Q: What is the target, and where does the binder sit on it?

A: It is a BrnT family toxin from a Candidatus Aminicenantes bacterium. The site centres on its C-terminal helix and neighbouring strands, where hydrophobic side chains lie beside charged ones. All structures and binding effects here are computed predictions rather than measurements.

Q: The target sequence is: MKKVRFEWNKRKDLANFRNHGVAFDEAKTVFYDENAIEFYDEDHSLKEVRFLMIGLSSKLRILLVSYTVMEGKDEDIIRIISCRKATKNEQKIYFERLI
The starting binder, a 121-residue nanobody, is: QVQLVESGGGLVQAGGSLRLSCAASGYTFDNGNVGWFRQAPGKEREGVAAMRPDGNVMLYADSVKGRFTISRDKGKNTVYLQMDSLKPEDTATYYCAARIRQYGGKSEKHWGQGTQVTVSS

Here is the predicted structure of the unmutated complex.
């Protein structure tokens, strides 16, 4: 049975919190949102595939999370790159997905 | 024959309160997600609040957190939006919408006709 783990760069986590008010510990909770929406990030997928996820965090706010996935034999690893609060348009997309 | 009918809109001064109602027929609100949406003239429709079938609140839009409350009365098959501390920027047509799960696992989105809320300064 394949497991999922999260990892991230600690310095990026601290900078992200300072710049956007979102910790990566909160961002990972978006991955447990059954209504989250995943997008392929064409603009940033130059050397490795990047994804964006719009979803509801444990603090009941909608986030955009940028991440990569590394597939392994026994587990997949989700590397969180950045996160921020969703824009008004992104929140609109999420709300309309719910209904 | 699912119908959603909003009511309770009107003209109110800034700082005031209104309670919107969404009465359902041909459907019960424990069947799927339900939400309140609004659209101001010249703007795109936006989500305001959403509730799961079990009655737990899913989320509120940032612009209304702490001021608006979604709730329901199962006995009356009605969902409410309590709007407090109203601001002129809350002026919009408010819509109730629900995802209706049908036999066989299919679902369809249904909208009410809307109720106008106008907040004067």
């Amino acid at each position: 049975m394949k497991k999922v783990r999260f990892e991230w760069n600690k310095r990026k986590d601290l900078a992200n919190f300072r710049n956007h008010g979102v910790a990566f510990d909160e961002a990972k909770t978006v991955f447990y949102d059954e209504n989250a929406i995943e997008f392929y990030d064409e603009d940033h997928s130059l050397k490795e595939v990047r994804f964006l996820m719009i979803g509801l965090s444990s603090k009941l706010r909608i986030l955009l999370v940028s991440y990569t996935v590394m597939e392994g034999k026994d587990e997949d690893i989700i590397r969180i790159i950045s996160c921020r609060k969703a824009t008004k348009n992104e929140q609109k997309i999420y709300f309309e997905r719910l209904i | 024959q699912v119908q959603l009918v909003e009511s309770g809109g009107g003209l109110v001064q800034a700082g005031g309160s209104l309670r919107l109602s969404c009465a359902a027929s041909g459907y019960t609100f424990d069947n799927g997600n339900v939400g309140w949406f609004r659209q101001a003239p010249g703007k795109e429709r936006e989500g305001v609040a959403a509730m799961r079938p079990d009655g737990n609140v899913m989320l509120y839009a940032d612009s209304v957190k702490g001021r608006f409350t979604i709730s329901r009365d199962k006995g009356k098959n009605t969902v409410y939006l309590q709007m407090d501390s109203l601001k002129p920027e809350d002026t919009a047509t408010y819509y109730c919408a629900a995802r209706i799960r049908q036999y066989g696992g299919k679902s369809e989105k249904h909208w009410g006709q809307g109720t106008q809320v106008t907040v004067s300064s």
How do they meet?

A: With each chain numbered sequentially, the binder's L59 in CDR2 rests against target L56, I62, Y94 and F95. Binder F37, M58, R99 and K109 add packing around target F95, L98 and I99, while N33 and K109 hydrogen-bond to the target's backbone. Framework residues E44, R45 and D62 form salt bridges with target K92, E96 and K85, respectively. This design is the first template, the best so far, against which a candidate is judged. Mutations are always in the binder.

Q: What does N33F+V34I+L59Y do?

A: It is predicted to destabilize the complex. No reliable pose emerges, so explanations are inferences. Phenylalanine cannot replace the hydrogen bond from N33, in CDR1, to the target's L98 backbone, and tyrosine may crowd the hydrophobic patch under L59. V34 only grazes target I99.

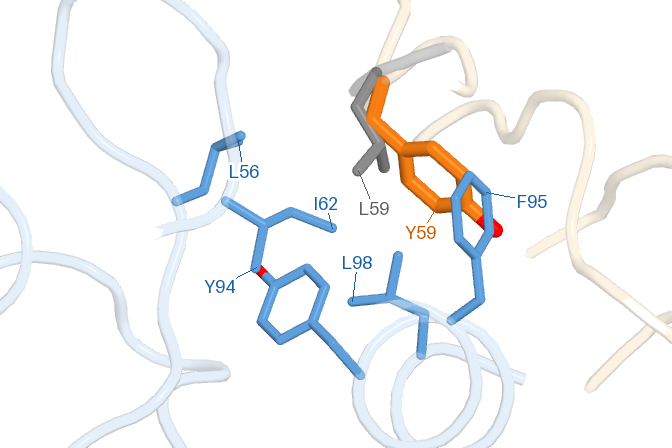
L59Y is overlaid on the template's pose near target L56, I62, Y94, F95 and L98, with the old side chain gray, the new one orange and target residues blue. Throughout, dashed lines are the polar contacts of just the one model drawn; the description keeps to bonds found in a majority of the models.

Q: And V34A+M58Y+L59R?

A: This candidate is also predicted to destabilize the complex, and its placement is uncertain. Arginine would bring a charge into the hydrophobic patch, a plausible cost. Tyrosine also replaces the flexible M58 that leans on target L98, and the effects cannot be separated.

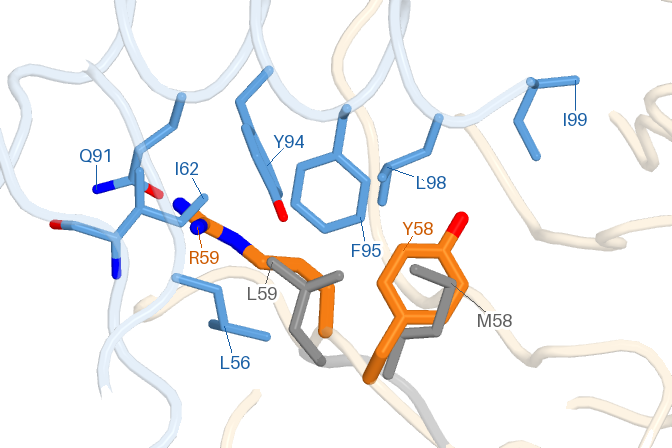
M58Y and L59R are overlaid on the template's pose near target L56, I62, Y94, F95 and L98.

Q: How does G35D+L59I+R99L fare?

A: Destabilization is predicted, with no dependable pose. Isoleucine keeps position 59 hydrophobic, but aspartate adds a charge in CDR1 close to target I99, and leucine shortens the CDR3 side chain lying against that same residue. Any of them could contribute.

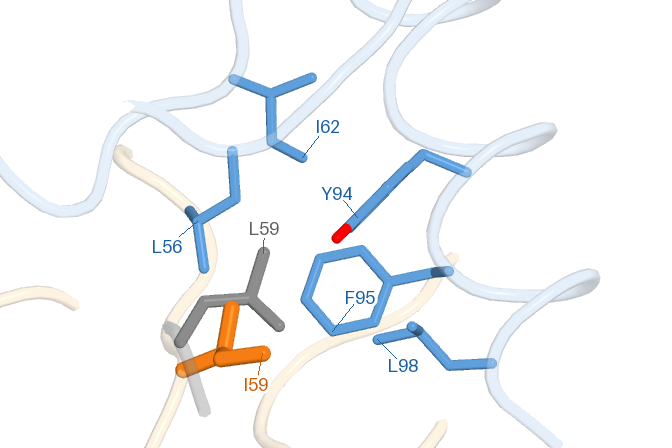
L59I is overlaid on the template's pose beside target L56, I62, Y94, F95 and L98.

Q: What about G35F+A98L+K109G?

A: The complex is predicted to be destabilized, and the new contacts are unresolved. Binder G35 and A98, both at the edge of target I99, grow much larger and may crowd it. Glycine also removes the K109 side chain, which lies along I99 in the template, where K109 hydrogen-bonds to the target backbone at E96 and I99.

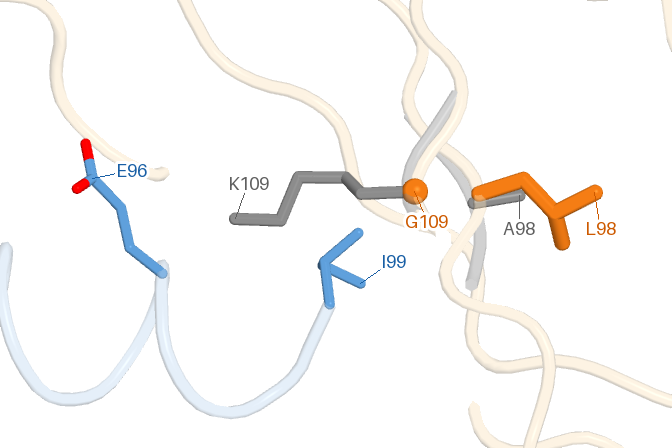
K109G and A98L are overlaid on the template's pose near target E96 and I99.

Q: What happens with N33S+K109R?

A: The pair is predicted to destabilize the complex. Both substitutions preserve polarity, yet no trustworthy pose results. Both original residues hydrogen-bond to the target's backbone, so reach and geometry may matter as much as chemical class.

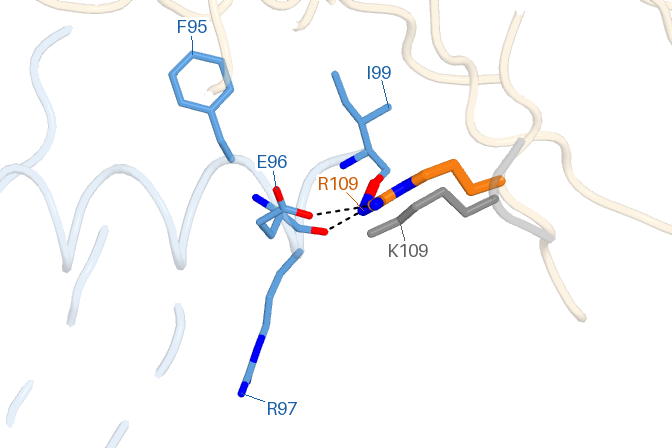
K109R is shown with target F95, E96, R97 and I99.

Q: And L59D+K109I?

A: These mutations are predicted to destabilize the complex, leaving the binder without a well-defined position. Aspartate would be costly to bury against target L56, I62 and F95, and an isoleucine side chain cannot donate hydrogen bonds as lysine can.

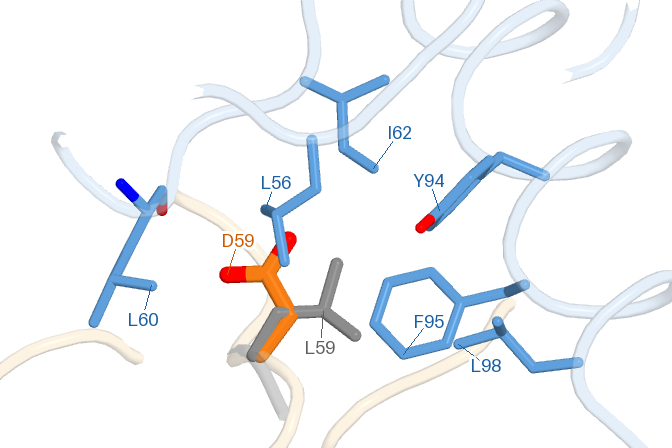
L59D is overlaid on the template's pose among target L56, L60, I62, Y94, F95 and L98.

Q: What comes of V57I+L59I?

A: This candidate is predicted to stabilize the complex and becomes the template. In CDR2, I57 reaches target L60, whereas valine had no steady contact, and I59 keeps leucine's partners. Binder N33 and A50 gain packing on target L98 and F95, respectively, although M58 leaves L98 and K109 loses its hydrogen bond to I99. Broader hydrophobic contact may explain the gain, but neither mutation can take sole credit.

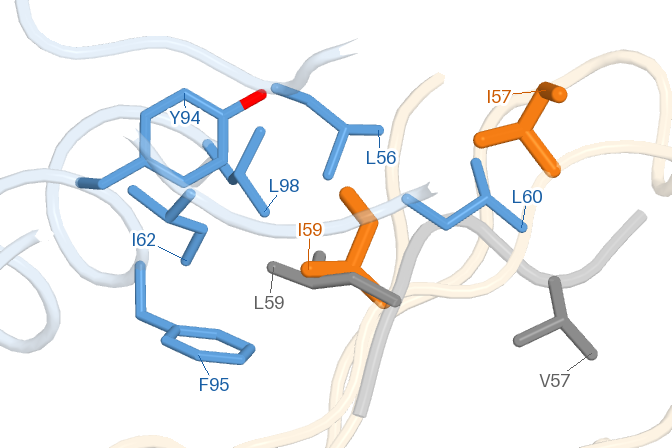
L59I and V57I are shown with target L56, L60, I62, Y94, F95 and L98.

Q: What does R52K+P53V do to that template?

A: Stabilization of the complex is predicted, so both mutations carry forward. In CDR2, R52 only brushes target N35, whereas K52 hydrogen-bonds to it and forms a salt bridge with target D33. Lysine's compact charged tip seems to suit this loop. Position 53 has no steady contact either way, though replacing proline could alter CDR2's shape. Binder E46 gains a salt bridge with target K88, while I59 loses its packing on Y94.

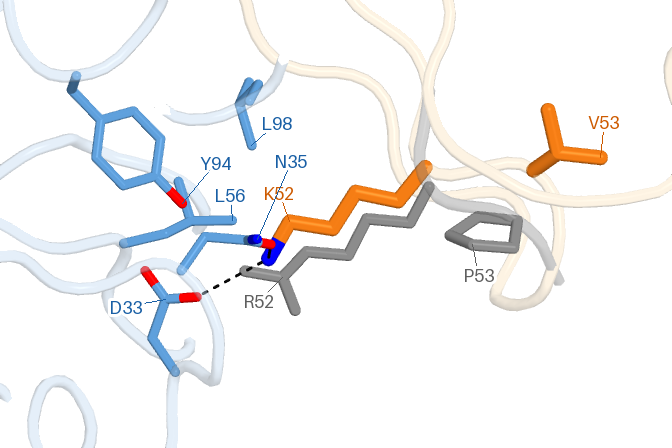
R52K and P53V are shown with target D33, N35, L56, Y94 and L98.

Q: How about G35Y+A97T?

A: It is predicted to destabilize the complex severely, and no credible pose is found. Binder G35 skims target I99, and A97 in CDR3 sits against it. Enlarging both may leave too little room for the end of the target's helix.

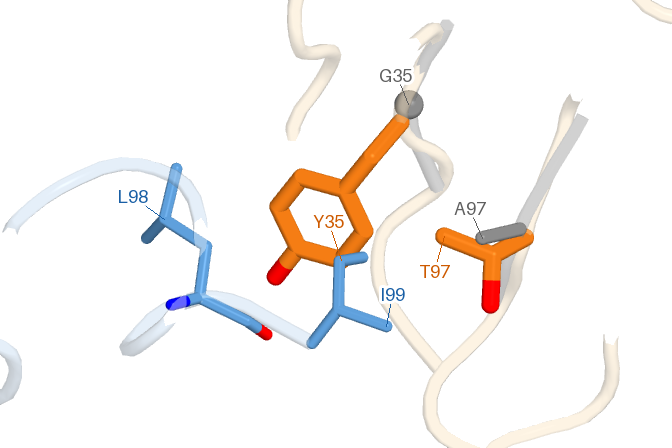
G35Y and A97T are overlaid on the template's pose near target L98 and I99.

Q: And G55K+M58L+K106S?

A: The set is predicted to stabilize the complex and makes the new template. The contacts hardly explain why. Positions 55 in CDR2 and 106 in CDR3 have no steady target contact before or after, and L58, like M58, only grazes target L60. Binder I59 gains packing on target L98, so the effect may be indirect.

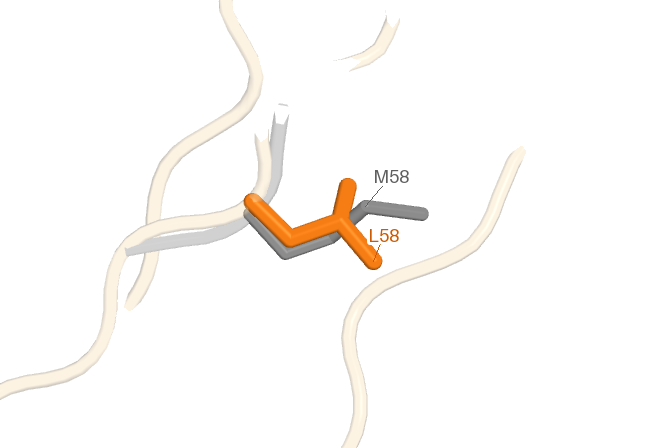
M58L is shown, with no target residue close enough to be drawn.

Q: What is the result of K52G+I59N?

A: A large destabilization is predicted, with no reliable pose. In this template, K52 engages target D33, N35 and Y94, and I59 nestles against L56, I62, Y94, F95 and L98. Glycine removes the charged side chain, while asparagine puts a polar amide in the hydrophobic patch, probably undermining both anchors.

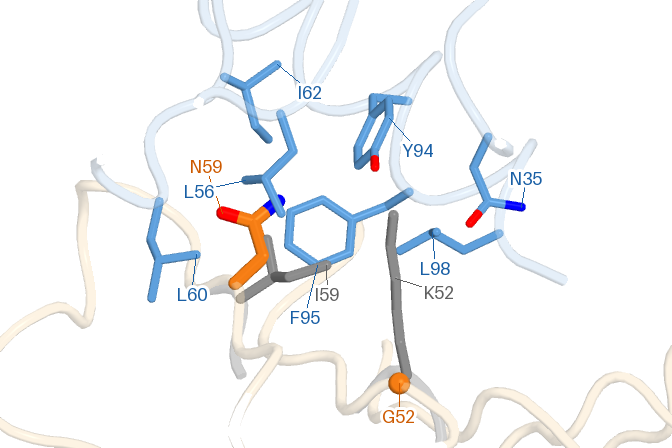
I59N and K52G are overlaid on the template's pose near target N35, L56, I62, Y94, F95 and L98.

Q: And K52I+I59L?

A: This pair is predicted to destabilize the complex. I52 leans on target L98 but gives up lysine's salt bridge and hydrogen bonds. L59 keeps target L56 and F95 while losing I62, Y94 and L98. Binder E46 also loses packing on target K92, and D62 a backbone hydrogen bond to Q91. The new hydrophobic contact apparently cannot repay these losses.

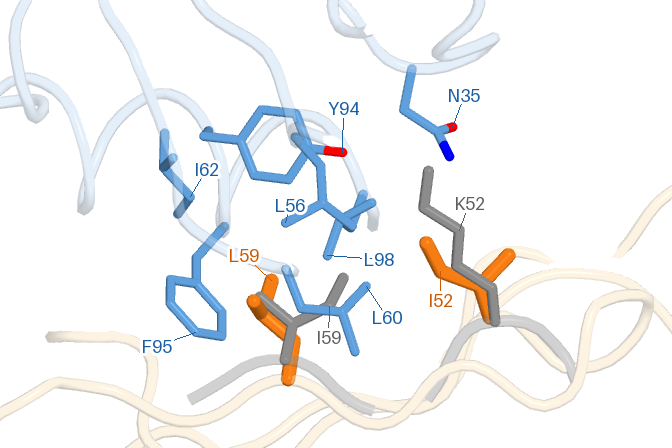
I59L and K52I are shown with target N35, L56, I62, Y94, F95 and L98.

Q: How does G35A+R99Y compare?

A: Relative to the template, it is predicted to destabilize the complex. Binder A35 grazes target I99 just as glycine does. Y99 still lies against I99, but lacks the hydrogen bond that R99 makes to its backbone in this template. Binder D54 also ends up near target E34, where the like charges may repel.

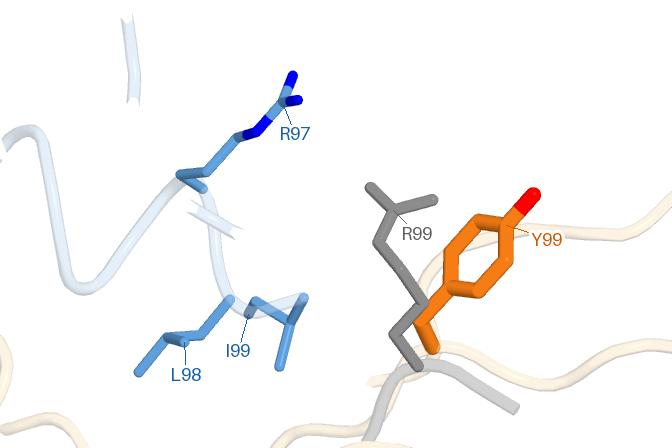
R99Y is shown with target R97, L98 and I99.

Q: What about V34F+R99V?

A: These mutations are predicted to destabilize the complex strongly. Binder V99 keeps the packing on target I99 but loses the hydrogen bond, although K109 picks one up to the same backbone. F34, like valine, makes only glancing contact with I99. The contacts do not explain so large a loss, though phenylalanine might strain the nanobody's own packing.

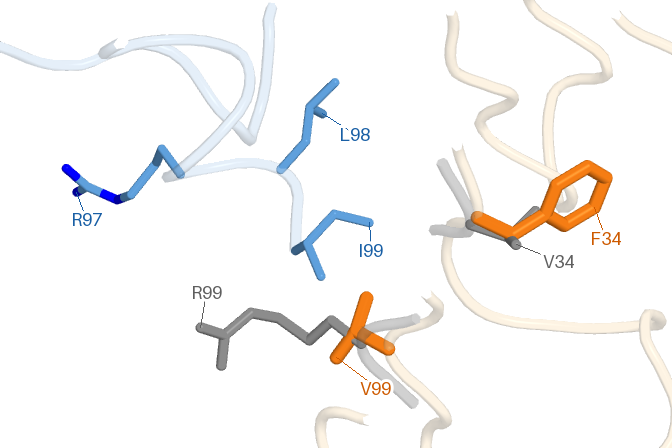
R99V and V34F are shown with target R97, L98 and I99.

Q: And N33H+I59L+K109R?

A: The prediction is that they destabilize the complex. Binder H33 retains packing on target L98 but loses the backbone hydrogen bond, and L59 loses target I62. R109 adds a salt bridge with target E96 and hydrogen bonds to the E96 and I99 backbone, while binder E46 and A97 lose packing on K92 and I99, respectively. Extra polar contacts in one place do not guarantee a better interface overall.

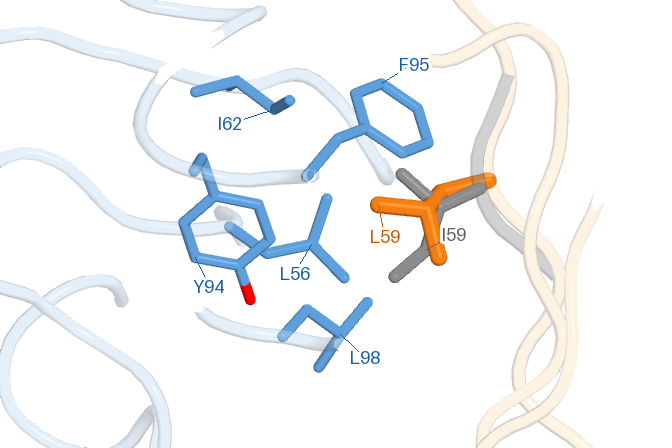
I59L is shown with target L56, I62, Y94, F95 and L98.

Q: What does N33F+G35A+K109Y do?

A: It is predicted to destabilize the complex sharply, and the pose is unresolved. Phenylalanine forfeits N33's hydrogen bond to target L98, while alanine and tyrosine add bulk near target I99. Crowding is plausible, but no single mutation can be blamed.

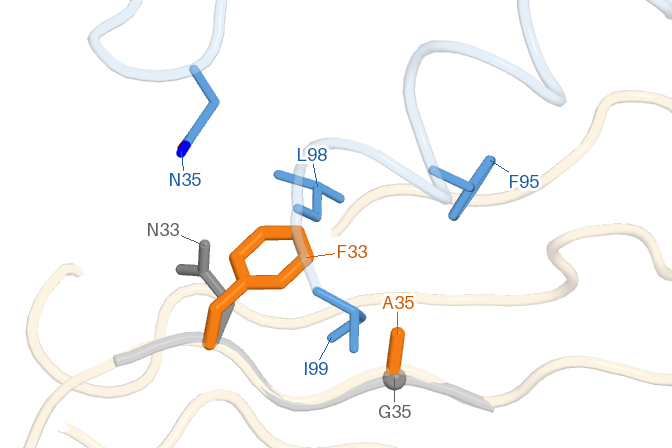
N33F and G35A are overlaid on the template's pose near target N35, F95, L98 and I99.

Q: How about N33Y+R99I+R101K?

A: Here the complex is predicted to be greatly destabilized, without a dependable pose. The candidate replaces both N33 and R99, which hydrogen-bond to the target backbone at L98 and I99, and that may loosen the hold on the helix end. R101 in CDR3 only brushes target E34, and lysine preserves its charge.

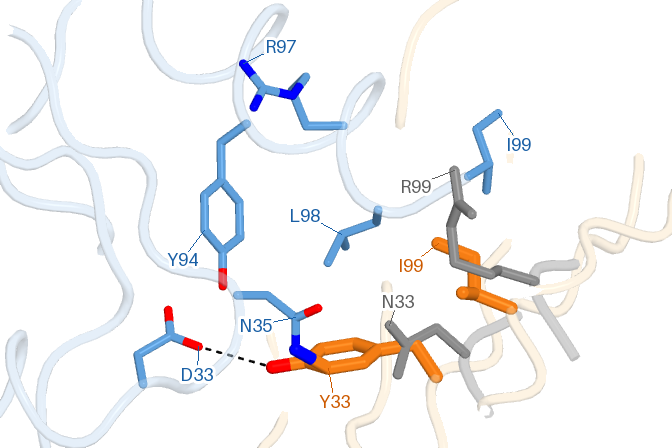
N33Y and R99I are shown with target D33, N35, Y94, R97, L98 and I99.

Q: And K52L+A98V?

A: This candidate is predicted to destabilize the complex. L52 trades lysine's polar contacts with target D33, N35 and Y94 for packing on L98, while binder I59 loses its own contact there. Binder V98 only skims target I99, as alanine does. The resemblance to the K52I candidate suggests that the lost polar contacts matter.

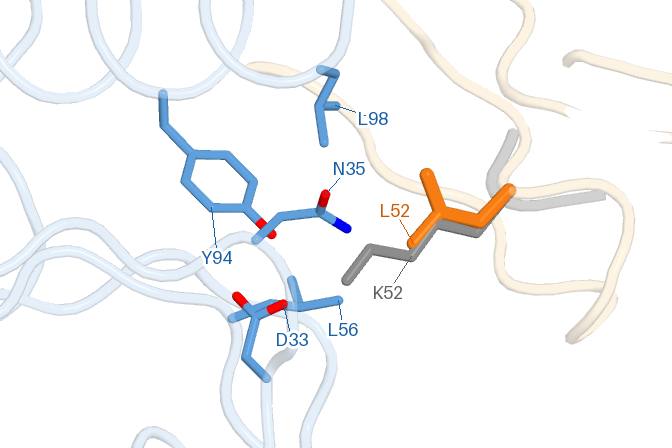
K52L is shown with target D33, N35, L56, Y94 and L98.

Q: Which design is best overall?

A: It is the template carrying R52K+P53V+G55K+V57I+M58L+L59I+K106S. It is predicted to stabilize the complex greatly relative to the start, and its interface is modelled with confidence. Its sequence is: QVQLVESGGGLVQAGGSLRLSCAASGYTFDNGNVGWFRQAPGKEREGVAAMKVDKNILIYADSVKGRFTISRDKGKNTVYLQMDSLKPEDTATYYCAARIRQYGGSSEKHWGQGTQVTVSS

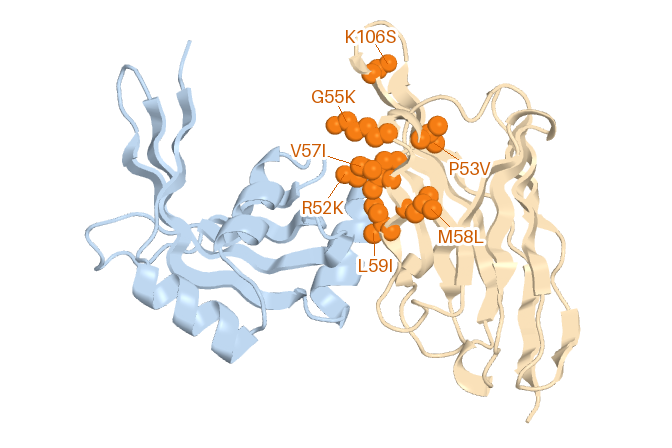
The whole final complex is shown with the target pale blue, the binder pale orange and the side chains that differ from the start as orange spheres.

Q: What does this target want from a binder?

A: The predictions favor a hydrophobic centre with well-placed polar contacts around it, though mutations come in groups, so individual preferences are inferences. Binder position 59 suits an aliphatic side chain, with isoleucine covering target L56, I62, Y94, F95 and L98, while binder F37, A50 and A61 also enclose F95. Position 52 favors lysine, reaching target D33, N35 and Y94. Binder N33 and R99 combine packing with hydrogen bonds to the backbone of target L98 and I99, and binder A97 and K109 flank I99. In the framework, E44, R45 and E46 pair with target K92, E96 and K88, respectively, and D62 hydrogen-bonds to Q91.

The predictions disfavor candidates with charged, polar or aromatic residues at binder position 59, uncharged ones at 52, or replacements for N33, R99 or K109. They also favor keeping binder G35, A97 and A98 small, leaving room for the target's terminal I99.